Reading the interface of a minibinder against a bacterial short-chain dehydrogenase

Our target is a bacterial short-chain dehydrogenase, with this sequence: MEIEGKVAIVTGAGAGIGAALAEAISMHKARLVIVADIDGDKALAVAEKIGGISFQTDVSNENEVQAMVTSIENKYGPIGLFCSNAGFVTSAGLEDANERIQKMWDVHVMSHIYAARSVLPQMIANGEGYLLNTASAAGLLTQIGSLSYSITKSAAVSLAEWISITHHHQGIRVSVLCPQAVRTDILTNSPDNHEGDNPEWEEGGVASSDGIIEPESVAEICMEAINEERFLILPHQQVQGYIEFKAQNPDKWLAGMRTFQNRLFIDEPLPGDAMNDFTG

We start from this 63-residue minibinder: MKMTLQELQDKLQGKDADELIAYHHQLRREDPNFLKSMHIFVAIQVAQGAFQRAMVEGKPEIE

A model of the two together, with the target as the first chain:
């Protein structure tokens, strides 16, 4: 799909990958970029920077997603690209509270369903539409210590596949973004007074292997993938080899992950030891 | 955490699996809040990626 001339919506667009996607879509000459975030002030700041429009939206609320989509379709015409990117992380296993597990499910999975429900009718009527759904490499290769993150990102990958298969004949195209470590915005992820922000830091380390990649680099990889209509977006190219290794010998991959976990937590309780005293 | 998440990300950059595992142990010794913070998620994420690369290359002993 050519991004030029399209109306695009990006969620979780107040920071990180979402802000970089919004900026990259604008630089690729989208007609309009909607910067959606639960934090309306962050959304406004990004929108003003790129000449877009901000929208305060809780993506876990279907009525808010539908209201946003209806408003944009009425004022600006058909939505050509919807980027579902809102997300957060936790580091807990089966001992985690049901409410925390459910919240992550609502943001990572249900939000993608709400977005698709809201935009597909008009996209199908127009014969063209693109969904870019942010998942994670953790959805392909389970991350140690992060149960709800891994399972919800895996569900997001499966959801993107299902939409791609089912709605392709109706002109719908889908990409799923599965990054490993991406440089986080300190304002988004720091609840304290740490002074780690470096706004003039344009030259981040592009991870040539498994290091930390800049969100701007991720966004440009996504622009190329959308243009090529490529489904699986792996900013860390080595992840393809890891998936292939796991697929050929899943028991060996699991044993390797247990070896990694044992080395990482040497002389400490393993993540699963939280269940020794679990009472529900 | 004494270290910001951004500072941690800078420290993790360019390390191999053995270095990242050793650095994880160092962080645990130096900061008692490391295991309770979002910093552990990022540290594990980067280390796990490097370890998977080593596995594909045939480097680590697997149980």
């Amino acid at each position: 799909m050519e991004i030029e001339g399209k109306v695009a919506i990006v969620t979780g667009a107040g920071a990180g990958i979402g802000a970089a996607l919004a900026e990259a879509i604008s630089m690729h000459k989208a007609r309009l970029v909607i910067v959606a975030d639960i934090d309306g002030d962050k959304a406004l700041a990004v929108a003003e920077k790129i000449g877009g429009i901000s929208f305060q939206t809780d993506v876990s609320n279907e009525n808010e997603v539908q209201a946003m989509v209806t408003s944009i379709e009425n004022k600006y015409g058909p939505i050509g690209l919807f980027c579902s990117n809102a997300g957060f992380v936790t580091s807990a296993g089966l001992e985690d509270a049901n409410e925390r597990i459910q919240k992550m499910w609502d943001v990572h999975v249900m939000s993608h369903i709400y977005a698709a429900r809201s935009v597909l009718p008009q996209m199908i009527a127009n014969g063209e539409g693109y969904l870019l759904n942010t998942a994670s490499a953790a959805g392909l290769l389970t991350q140690i210590g992060s149960l709800s993150y891994s399972i919800t990102k895996s569900a997001a990958v499966s959801l993107a596949e299902w939409i791609s298969i089912t709605h392709h004949h109706q002109g719908i195209r889908v990409s799923v973004l599965c990054p490993q470590a991406v440089r986080t915005d300190i304002l988004t992820n720091s609840p304290d007074n740490h002074e780690g922000d470096n706004p003039e830091w344009e030259e981040g380390g592009v991870a040539s292997s498994d290091g930390i990649i800049e969100p701007e680099s991720v966004a440009e990889i996504c622009m190329e993938a959308i243009n090529e209509e490529r489904f699986l977006i792996l900013p860390h190219q080595q992840v393809q080899g890891y998936i292939e290794f796991k697929a050929q010998n899943p028991d060996k991959w699991l044993a390797g992950m247990r070896t990694f976990q044992n080395r990482l937590f040497i002389d400490e309780p393993l993540p699963g030891d939280a269940m020794n005293d679990f009472t529900g | 955490m004494k270290m910001t998440l951004q500072e941690l990300q800078d420290k993790l950059q360019g390390k191999d699996a053995d270095e990242l595992i050793a650095y994880h142990h160092q962080l645990r010794r130096e900061d008692p809040n490391f295991l309770k913070s979002m910093h552990i998620f990022v540290a594990i994420q980067v280390a796990q990626g490097a370890f998977q690369r080593a596995m594909v290359e045939g480097k680590p002993e697997i149980e």

The binder's third helix lies across target loops bearing Q143 and I144 and a helical surface bearing Y242, M257 and F260. Its first helix meets target R183 and I212, and its second meets target R263 and L264. Every structure and binding change we discuss is a computational prediction, with no experiment behind it.

We begin with two binder replacements, R to V at position 53 and E to L at position 63. The arginine forms a salt bridge with target D210 and touches S209 and Y242, while the glutamate's backbone hydrogen-bonds to target T259. Predicted affinity falls sharply. No reliable pose emerges, so we cannot trace the cause, though valine could not keep that salt bridge.

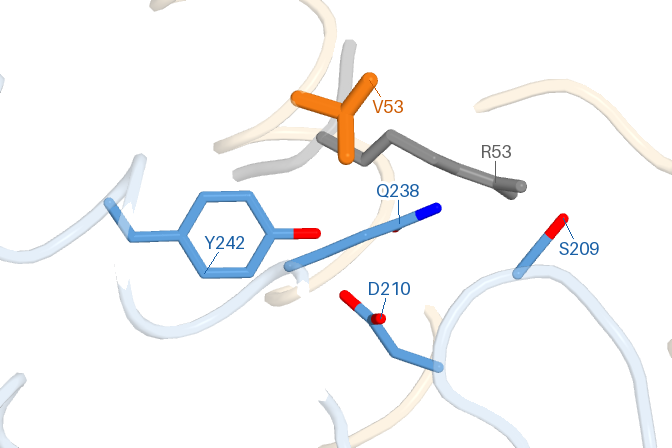
R to V at position 53 near target S209, D210, Q238 and Y242, with the old side chain gray, the new one orange and target residues blue. Each close-up shows one of several predicted models, with close polar atoms joined by dashes; the text counts only contacts that most of the models share.

Back on the starting design, we try D to S at position 18 and I to H at position 62. The aspartate pairs with target R263, and the isoleucine rests against target K252, A255 and G256. Predicted affinity holds steady. Both new residues only graze the target, suggesting that neither original contact is essential.

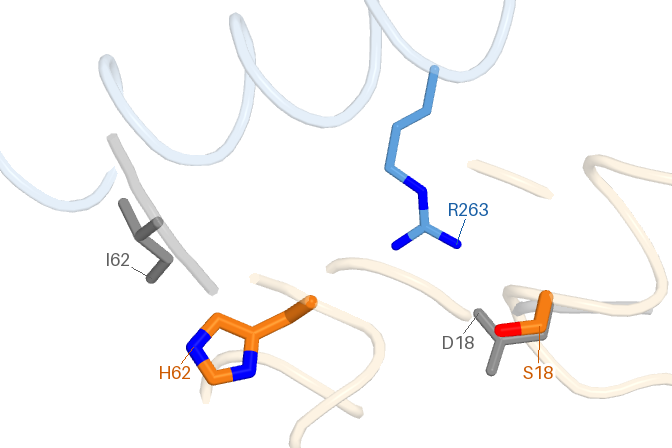
D to S at position 18 and I to H at position 62 with target R263, the old binder overlaid on the new pose.

Next come M to Y at position 3, which has no lasting target contact, and G to A at position 49, whose backbone hydrogen-bonds to target Y242. This mutant is a poorer predicted binder. The tyrosine stays clear of the target, while the alanine loses the bond and brushes target Q180 and Y242. Perhaps even a methyl group crowds this spot.

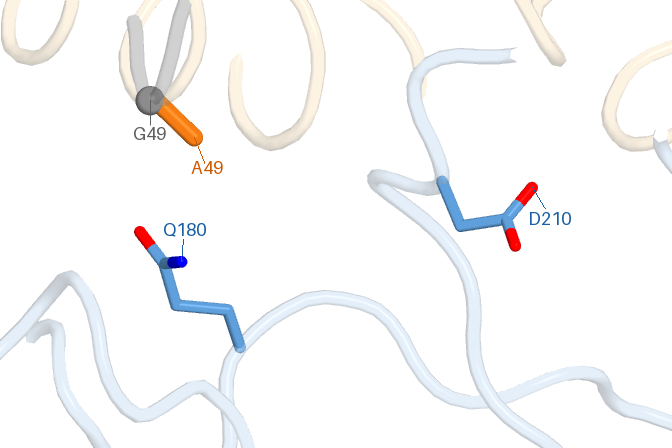
G to A at position 49, with target Q180 and D210.

Now consider Q to F at position 9 with A to M at position 47. The glutamine hydrogen-bonds to the backbone of target V182, and the alanine sits against target F260. The pair is predicted to be severely damaging. There is no trustworthy pose to inspect, but phenylalanine cannot supply that bond, and methionine may be too large.

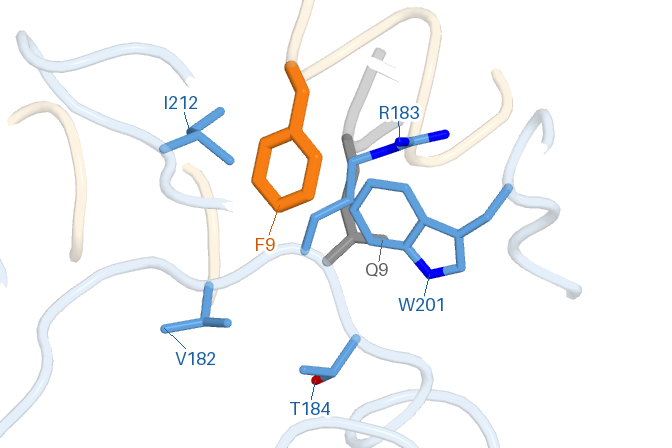
Q to F at position 9, with target V182, R183, T184, W201 and I212.

We turn to I to T at position 40, which skims target S91, and P to V at position 60, which has no persistent contact. Predicted affinity rises, and this mutant becomes the current lead. The threonine still skims S91 and the valine grazes target R263, which gains binder F51 as a neighbor but loses its salt bridge to binder D18. These contacts do not explain the gain.

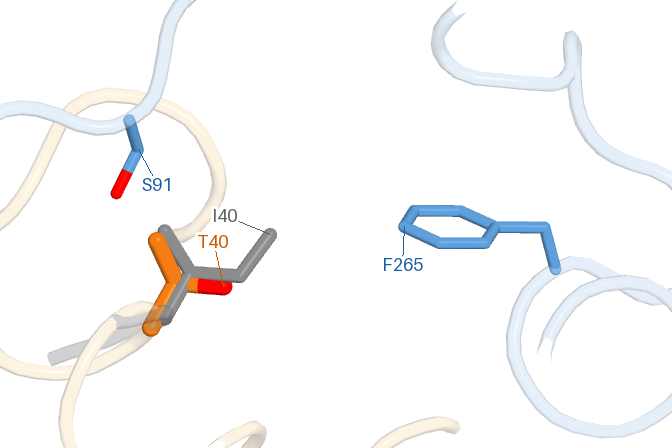
I to T at position 40, with target S91 and F265.

On this background we make H to N at position 25 and Q to E at position 45. The histidine hydrogen-bonds to the backbone of target R263 and L264, and the glutamine touches target Q143 and A181. The pair is predicted to be tolerated, without benefit, so the current lead stands. Asparagine keeps the R263 bond and glutamate keeps A181, while binder H24 picks up the L264 bond, possibly compensating.

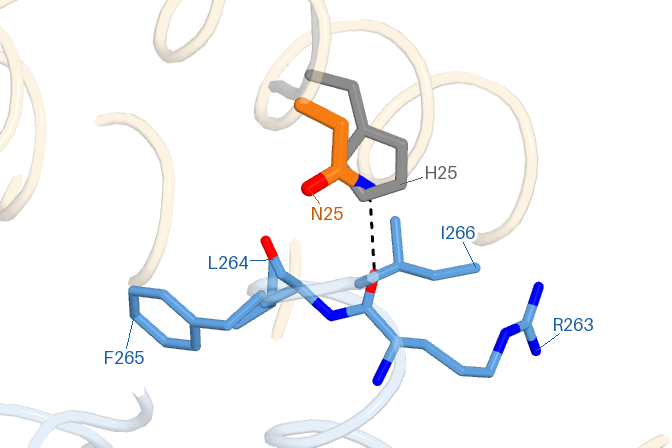
H to N at position 25, with target R263 through I266.

Take F to Y at position 41 with Q to L at position 45. The phenylalanine nestles among target V89, Q143, S146 and Y149, and the glutamine again touches Q143 and A181. We expect a weaker binder. Leucine keeps both neighbors, but tyrosine trades S146 and Y149 for target L187, and binder Q9 and Q13 lose hydrogen bonds. The added hydroxyl may fit this pocket poorly.

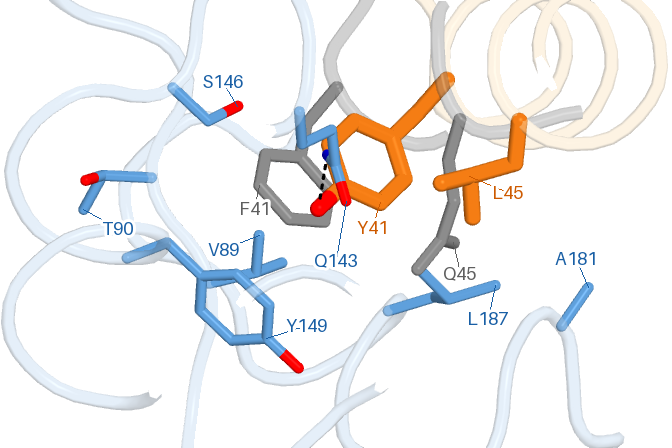
F to Y at position 41 and Q to L at position 45, with target V89, Q143, S146, Y149, A181 and L187.

Another mutant combines R to P at position 28 and I to L at position 44. The arginine hydrogen-bonds to the backbone of target L264 and touches F265 and E268; the isoleucine contacts target I144 and L264. Predicted affinity falls steeply. Leucine retains its neighbors, but proline makes no stable contact, the pose moves, and binder Q9 loses its hydrogen bonds. Proline, lacking a backbone NH, plausibly disrupts the second helix.

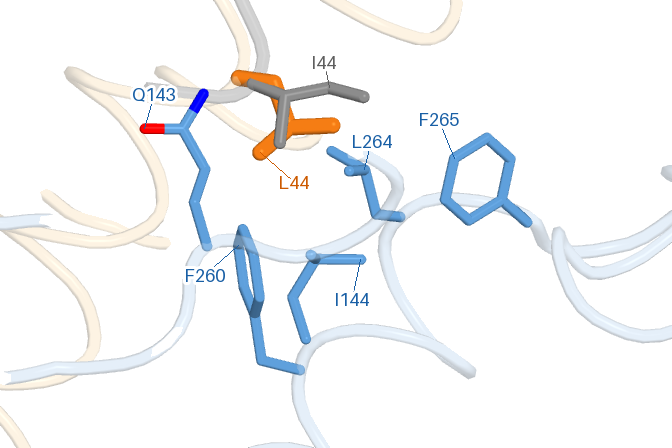
I to L at position 44, with target Q143, I144, F260, L264 and F265.

Then we have Q to R at position 48 and E to A at position 61. The glutamine hydrogen-bonds to the backbone of target T142 and I144, beside M257 and F260; the glutamate's backbone bonds to target R263. This is expected to hurt badly. Arginine bonds to target L141 and T142 instead, nearby binder residues lose contacts, and alanine only skims target T259. A long, charged side chain probably suits this enclosed site poorly.

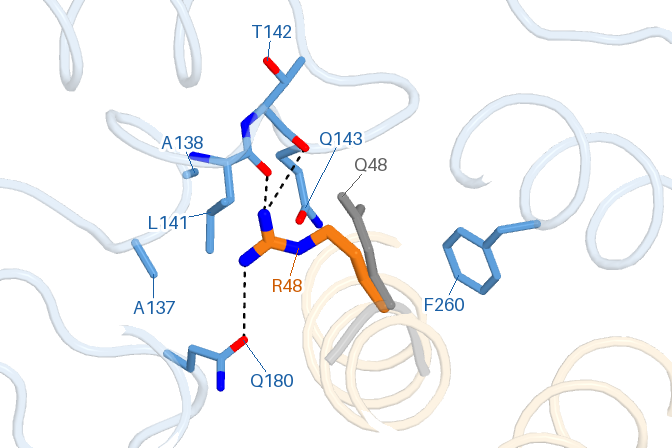
Q to R at position 48, with target L141, T142, Q143, Q180 and F260.

We move to L to M at position 5, which grazes target T184, and E to D at position 61, with its backbone bond to target R263. Predicted affinity is essentially unchanged, and we keep the current lead. Methionine also grazes T184, and aspartate loses the bond, which therefore looks dispensable.

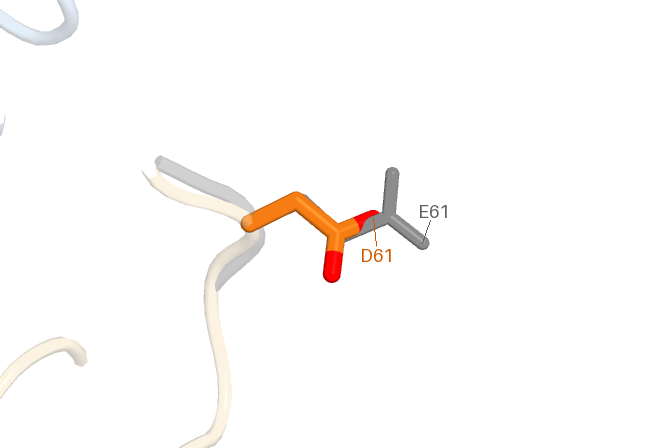
E to D at position 61, with no target residue near enough to draw.

Now we pair M to E at position 38, which lies against target V89, with Q to E at position 45, beside target Q143 and A181. The combination is predicted to be advantageous and becomes the current lead. The glutamates keep V89 and A181, respectively, while binder G49 loses its bond to target Y242, so the contacts offer no clear explanation. The replacement at 45 brought no gain in its earlier pairing, which hints at position 38 without isolating it.

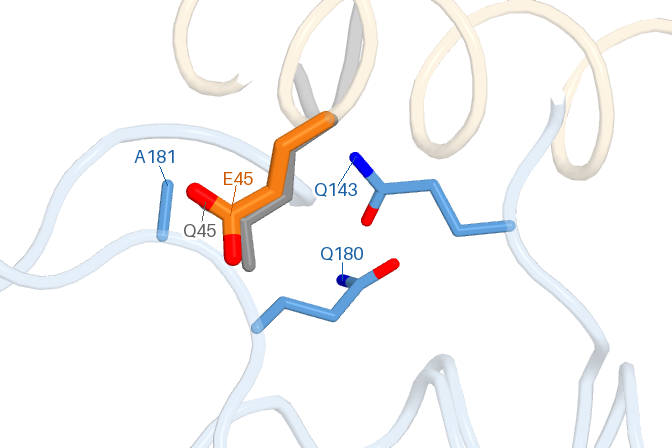
Q to E at position 45, with target Q143, Q180 and A181.

From here we try H to N at position 25, bonded to target R263 and L264, and E to K at position 61, whose backbone bonds to R263. The predicted effect is neutral. Asparagine keeps its R263 bond, binder H24 again takes over L264, and lysine merely brushes target T259. Charge at 61 seems to matter little.

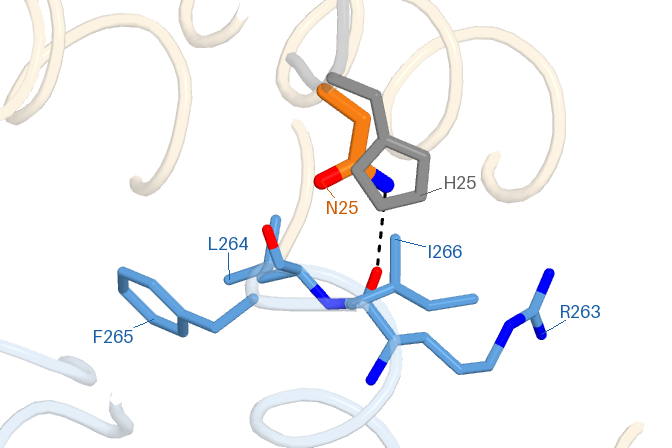
H to N at position 25, beside target R263, L264, F265 and I266.

H to N at position 25, with those same original bonds, now joins R to K at position 53, where the current lead's arginine just leans on target Y242. Predicted affinity stays level. Asparagine holds R263, while lysine keeps Y242 and adds a backbone bond to it. Another long, basic side chain apparently serves equally well.

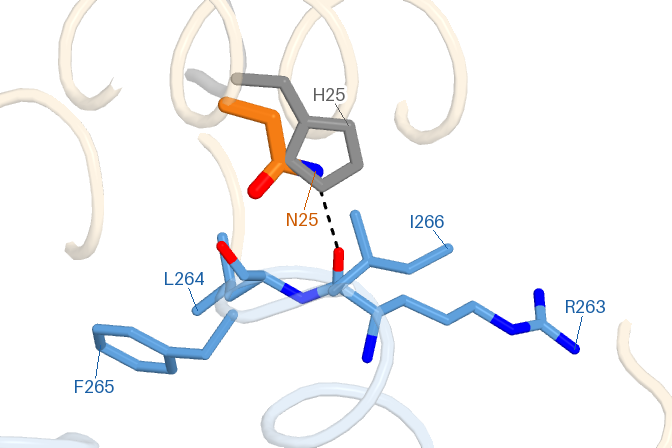
H to N at position 25, near target residues R263 to I266.

We also combine R to K at position 53, against target Y242, with E to K at position 61, bonded to target R263. This is predicted to be tolerated, leaving the current lead in place. Lysine 53 touches target Q238 and bonds to Y242, while lysine 61 gives up R263, again suggesting latitude at both positions.

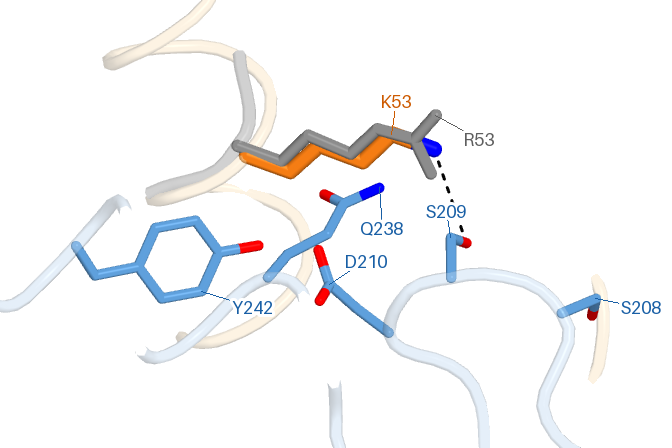
R to K at position 53, with target S208, S209, D210, Q238 and Y242.

Consider L to V at position 12, which grazes target I212, and Q to V at position 13, which touches target G211 and hydrogen-bonds to the backbone of I212. Predicted affinity falls. Valine 12 settles against I212, but valine 13 leaves that loop and binder V46 loses I212 too. Extra packing probably cannot make up for the lost polar anchor.

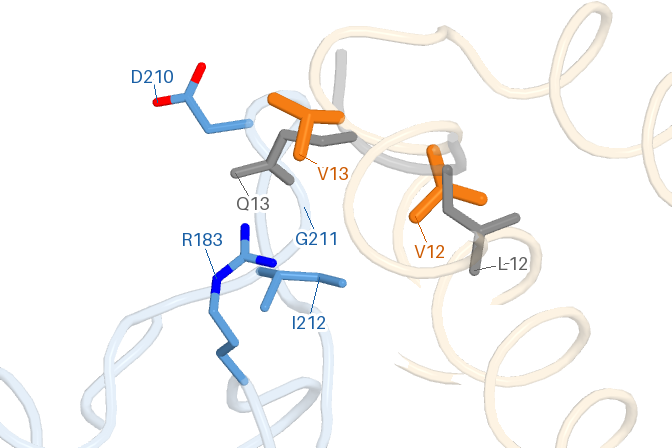
L to V at position 12 and Q to V at position 13, with target R183, D210, G211 and I212.

The best predicted binder overall carries M to E at position 38, I to T at position 40, Q to E at position 45 and P to V at position 60: MKMTLQELQDKLQGKDADELIAYHHQLRREDPNFLKSEHTFVAIEVAQGAFQRAMVEGKVEIE

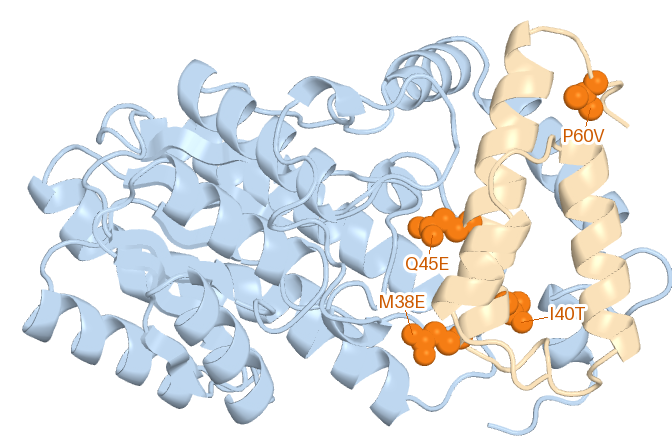
The final complex, with the target pale blue, the binder pale orange and side chains that differ from the start as orange spheres.

So what does this target want? Replacements came in pairs, so single positions remain inferences. The predictions favor glutamines at binder positions 9, 13 and 48 that hydrogen-bond to the target backbone, phenylalanine at 41, small residues at 47 and 49, and long, basic side chains at 28 and 53. Binder I21, F51, Q52, M55 and V56 also cover the target's helical surface, though none was varied.

The predictions also favor the glutamates at 38 and 45 together, and threonine at 40 with valine at 60, while leaving latitude at 5, 18, 25, 61 and 62. They argue against proline in the second helix, extra bulk on the third helix's buried face, and hydrophobic substitutes for the anchoring glutamines.